Client: The target is the ribosomal silencing factor RsfS from Aquificota: MATIEKLKTALQAASDKKAEEPVILDLRKLSALADFFLIISSSSDIHGRTIADEITKRLKEKGTIPLSVEGYDLGNWILIDYGDIIIHIFRPETRELYGLENLWIDAPRIEPVELLK

My starting nanobody is: QVQLQESGGGLVQAGGSLRLSCAASGRRFFLQDIGWYRQAPGKEREFVATIRPAGTTDYADSVKGRFTISRDNAKNTVYLQMNSLKPEDTAVYYCAAVLMVYASGDVRSADRYQYWGQGTQVTVSS

What is the site like?

Consultant: The target's strands present nonpolar L67, W77 and L79 alongside acidic E70 and D81. Its helices add Y98, L100 and L103, and its loops L33, G71, G83 and W104. Numbering is sequential along each chain, with no antibody scheme. All structures and binding effects here are predictions, not experimental results.

Client: The first trial is R28→L in CDR1. The arginine hydrogen-bonds to target S68 and forms a salt bridge with E70.

Consultant: That is expected to help greatly. Leucine rests against target L79, and nonpolar contact probably suits this spot better than a charge that must shed water. This variant becomes the parent, the design that mutations are added to and judged against.

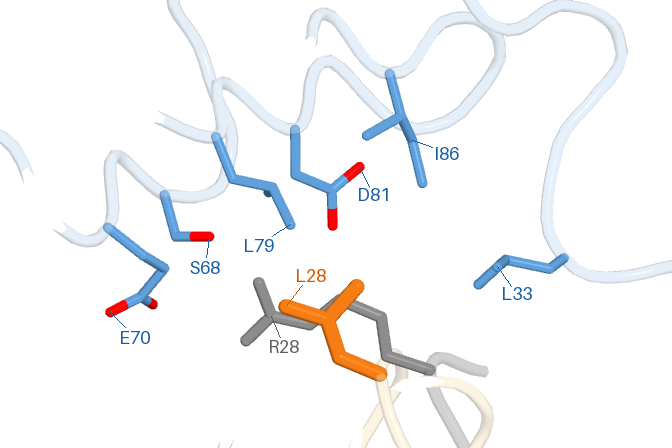
R28→L, with the old side chain gray, the new one orange, and target residues including S68, E70 and L79 blue. These views use one predicted model apiece and draw its polar contacts as dashes; the text follows the consensus of the predictions, so the two can differ.

Client: What about F30→A? The ring lies against target L33.

Consultant: It is expected to help, and joins L28 in the parent. Alanine only grazes L33, but binder L31 now meets target L33 and W104. Removing the ring may let its neighbor settle in.

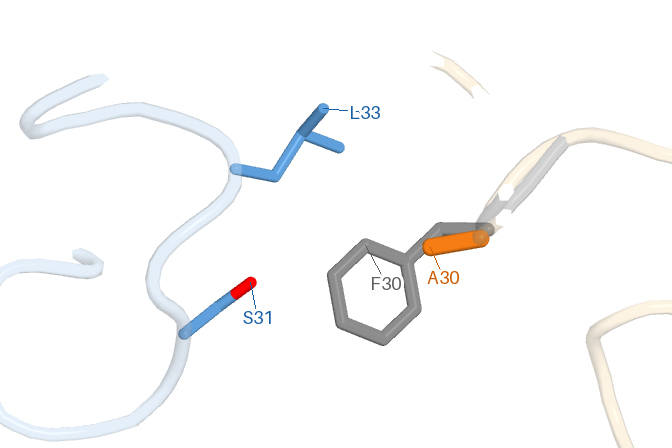
F30→A beside target S31 and L33.

Client: And R27→N? The arginine pairs with target D81, hydrogen-bonds to the L33 and G83 backbones, and leans on L67 and G83.

Consultant: This is expected to hurt badly. Asparagine makes just a hydrogen bond to D81, presumably lacking the reach and charge for the rest.

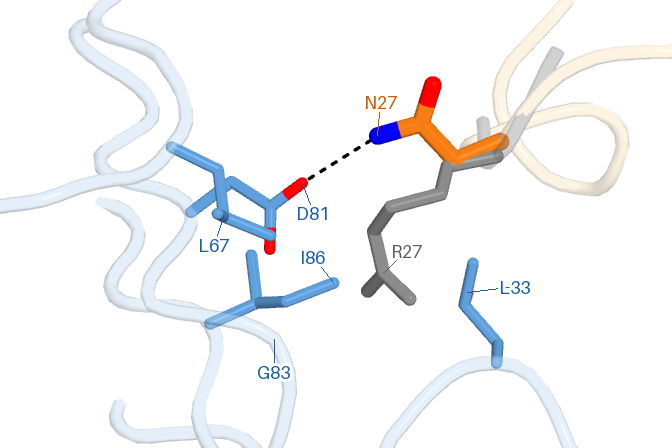
R27→N among target L33, L67, D81 and G83.

Client: In CDR3, L99 sits against target E70. How does L99→K fare?

Consultant: It is expected to hurt a great deal. Lysine still touches E70, but the binder shifts, gaining contacts at target Y98 and L100 while losing packing at L67, G83 and W77. An opposite charge apparently cannot offset that rearrangement.

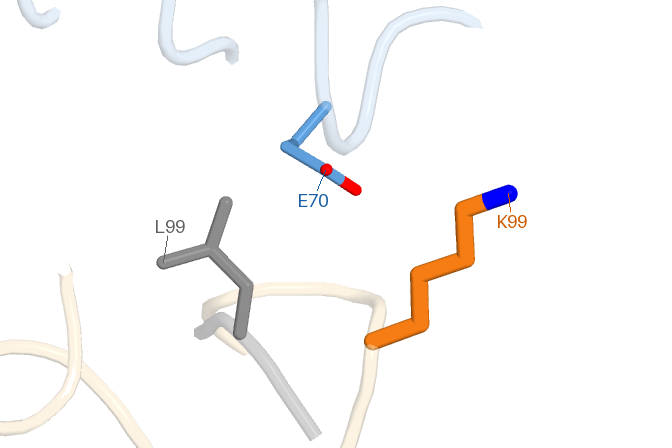
L99→K near target E70, with the old binder laid onto the new pose.

Client: Suppose L99→F puts a ring against target E70?

Consultant: That too is expected to hurt severely. The E70 contact persists and binder L28 gains target D81, but binder R27 leaves target L67. The bulkier ring may disturb CDR1's seating.

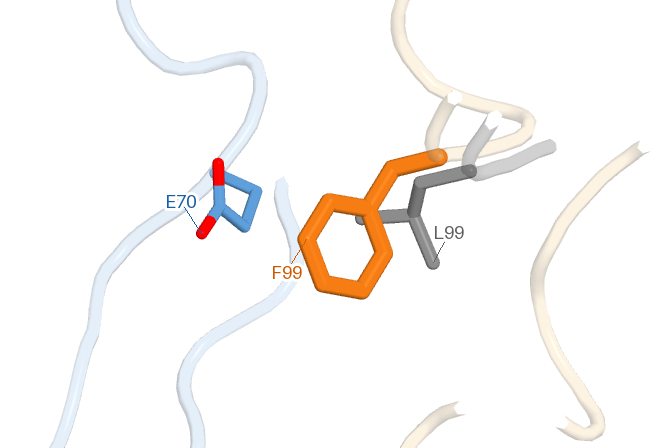
L99→F beside target E70.

Client: In the parent, L28 only brushes target L33, E70, L79, D81 and I86. What does L28→V do?

Consultant: Light as those contacts are, the mutation is expected to hurt sharply. Valine falls short of E70 and L79, and binder V101 also loses L79. Leucine's extra length seems important.

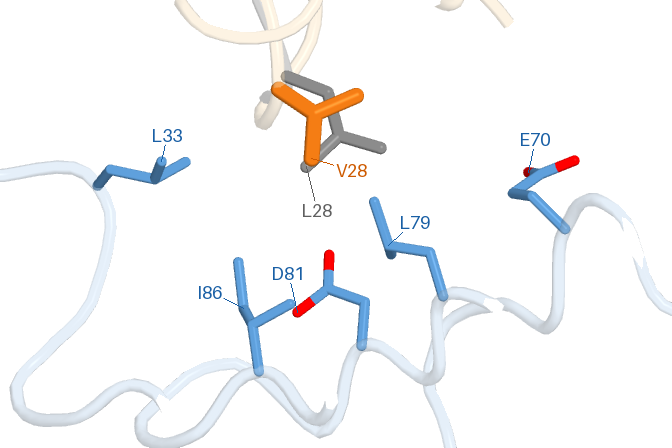
L28→V with target L33, E70, L79, D81 and I86.

Client: How about R27→S, at the arginine that engages target L33, L67, D81 and G83?

Consultant: Expect it to hurt. Serine hydrogen-bonds to D81 but is probably too short to reach the other partners.

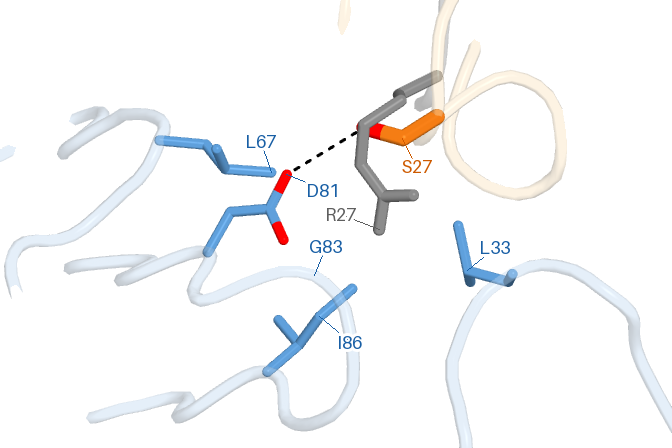
R27→S among target L33, L67, D81 and G83.

Client: Binder M100 lies against target W77 and Y98. What happens with M100→D?

Consultant: Aspartate is expected to hurt. It touches both rings, so the likely cost is burying a charge where methionine offers a flexible, nonpolar chain.

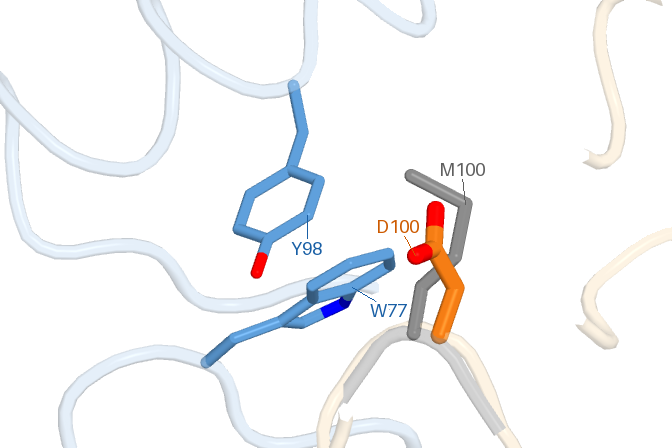
M100→D beside target W77 and Y98.

Client: L31→G removes the side chain that meets target L33 and W104. What follows?

Consultant: It is expected to hurt heavily, and the binder can no longer be placed with confidence. Glycine may both remove a hydrophobic anchor and loosen the loop.

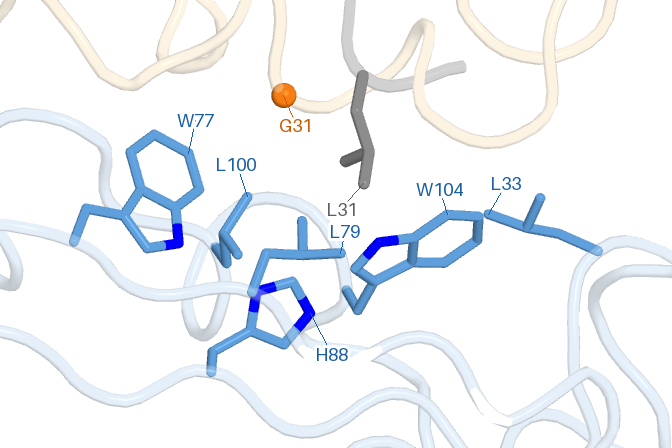
L31→G with target residues including L33 and W104.

Client: And L31→I, offering target L33 and W104 an isomer of that leucine?

Consultant: Even this is expected to hurt greatly. Isoleucine keeps W104 but trades L33 for target L100. Binder A30 and L99 gain contacts, while R27 loses target L67. Branching close to the backbone probably redirects the side chain.

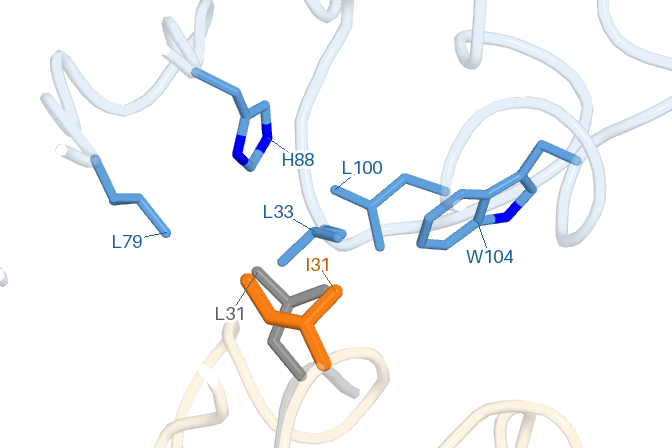
L31→I near target L33, L100 and W104.

Client: What of L28→E, where leucine skims target L79 and its neighbors, including E70 and D81?

Consultant: The acid is expected to hurt badly. No reliable binding arrangement emerges, so repulsion from those two carboxylates is only a plausible explanation.

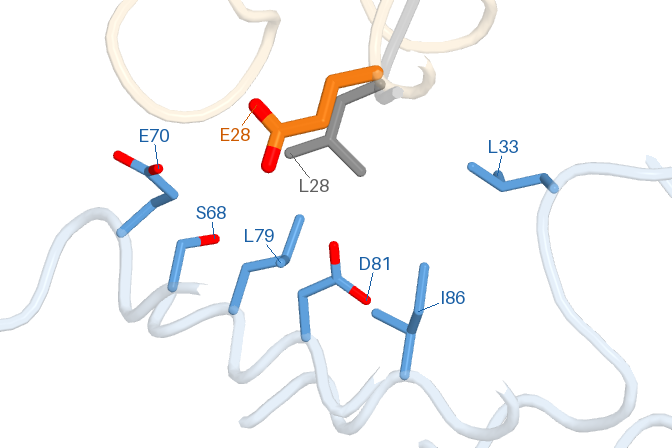
L28→E laid onto the parent's pose, near target E70, L79 and D81.

Client: How does L99→Y compare with leucine against target E70?

Consultant: Expect it to hurt a lot. Tyrosine hardly reaches E70, binder R27 loses target L67, and binder L31 loses target L33 and W104. The large ring may pry CDR1 away.

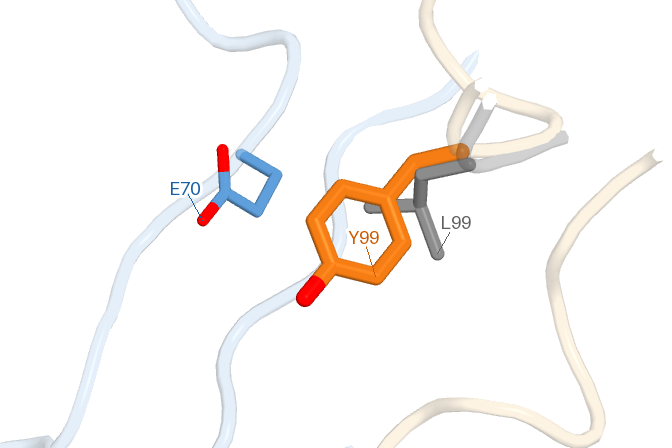
L99→Y beside target E70.

Client: In CDR2, A54 just grazes target L103. What about A54→F?

Consultant: It is expected to make little difference, so the parent keeps alanine. The ring covers target L100, L103 and W104, but binder L31 loses W104. Gain and loss may cancel.

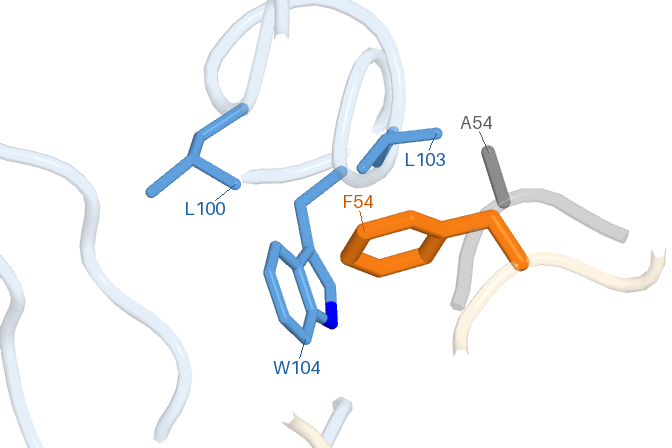
A54→F with target L100, L103 and W104.

Client: And L99→I, which moves the branch of the side chain touching target E70?

Consultant: That is expected to hurt severely. E70 stays in contact, but binder V101 loses target L79, and binder Y102 loses its packing and backbone hydrogen bond at target G71. The altered branching likely nudges the rest of CDR3.

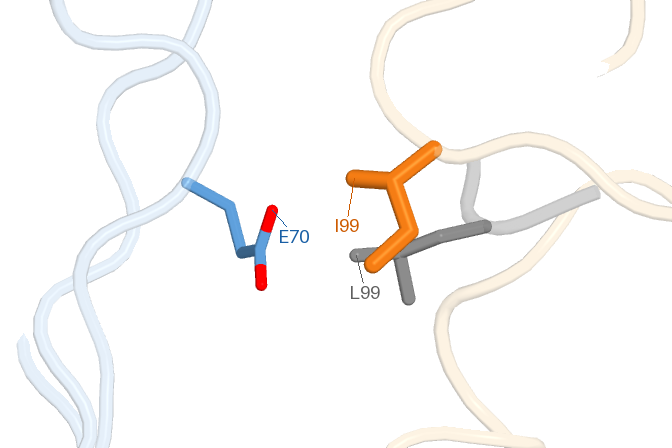
L99→I beside target E70.

Client: What if R27→H replaces the arginine spanning target L33, L67, D81 and G83?

Consultant: Histidine is expected to hurt. Like serine and asparagine, it manages only a hydrogen bond to D81, again suggesting that length and charge matter. The contacts do not explain why asparagine fares worst.

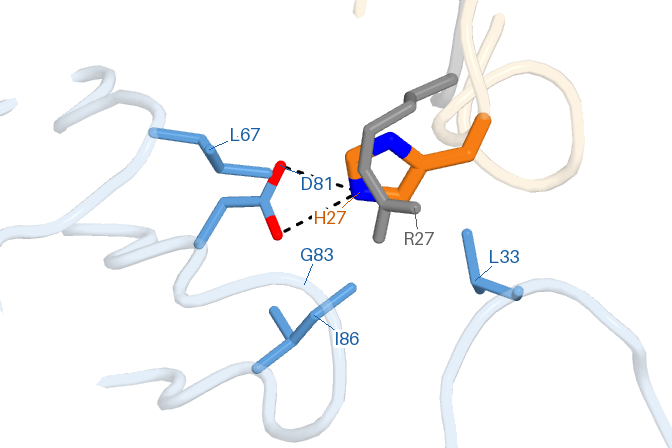
R27→H among target L33, L67, D81 and G83.

Client: Binder Y102 lies over target E70 and G71, hydrogen-bonding to E70 and the G71 backbone. How does Y102→Q do?

Consultant: It is expected to hurt greatly. Glutamine retains only the E70 hydrogen bond, and binder V101 slips off target L79. A polar tip apparently cannot stand in for the ring's broad surface.

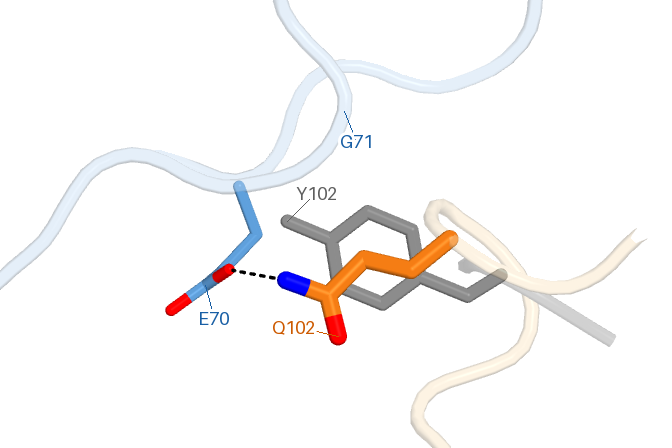
Y102→Q beside target E70 and G71.

Client: And L28→H, given leucine's light touch on target L33, E70, L79, D81 and I86?

Consultant: Expect this mutation to hurt sharply. Histidine hydrogen-bonds to D81, and the binder gains contacts at target L100 and G71, so the contacts alone do not account for it. As with arginine, a polar group may be costly here.

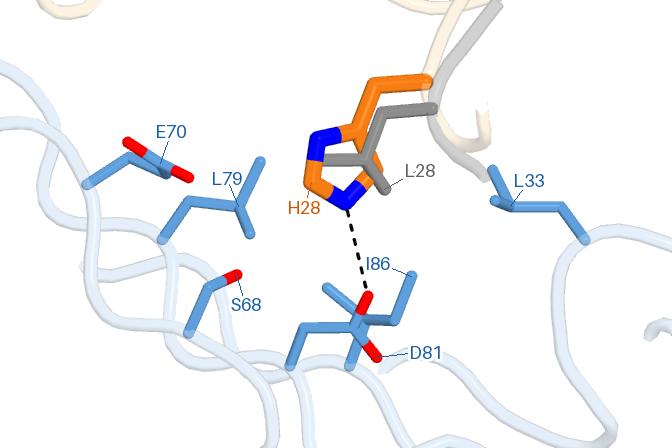
L28→H near target E70, L79 and D81.

Client: P53 in CDR2 makes only glancing contact with target L103. What does P53→F bring?

Consultant: It is expected to help, and is carried forward. The ring settles against target Y98, L100 and L103. Binder L28 firms up against target L79 and binder V101 gains target G71, although binder L31 loses target W104. Covering the hydrophobic helical patch probably outweighs that loss.

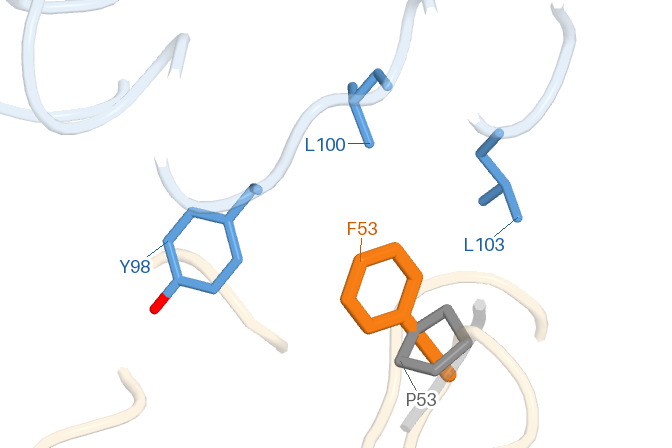
P53→F with target Y98, L100 and L103.

Client: Which design ranks best overall?

Consultant: The one combining R28→L, F30→A and P53→F, which together are expected to help greatly relative to the start. Its interface is predicted with confidence, and its sequence is: QVQLQESGGGLVQAGGSLRLSCAASGRLFALQDIGWYRQAPGKEREFVATIRFAGTTDYADSVKGRFTISRDNAKNTVYLQMNSLKPEDTAVYYCAAVLMVYASGDVRSADRYQYWGQGTQVTVSS

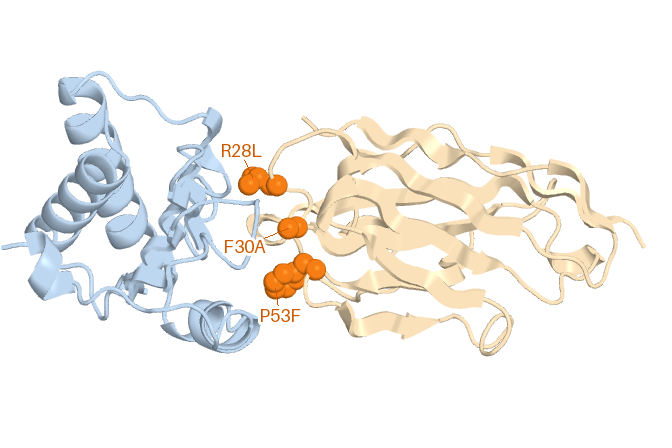
The final complex, with the target pale blue, the binder pale orange, and the side chains changed by R28→L, F30→A and P53→F as orange spheres.

Client: So what does this target want from a binder?

Consultant: The predictions favor closely fitted nonpolar side chains plus specific polar anchors. In CDR1, that means arginine at 27 to reach target D81 and nearby backbone, leucine at 28 for target L79, and a small residue at 30 beside a leucine at 31 that meets target L33. In CDR2, phenylalanine at 53 suits the helical patch, whereas at 54 it brings no clear gain.

In CDR3, they favor leucine at 99 against target E70, methionine at 100 against target W77 and Y98, and tyrosine at 102 over target E70 and G71. Binder V101 also sits on the strands, though no trial tests it.

They argue against shortening 27, polar residues at 28, aspartate at 100, glycine at 31, lysine or rings at 99, and removing the ring at 102. Even conservative swaps look risky: valine at 28 and isoleucine at 31 or 99 are all expected to hurt greatly, so shape appears to matter as well as hydrophobicity.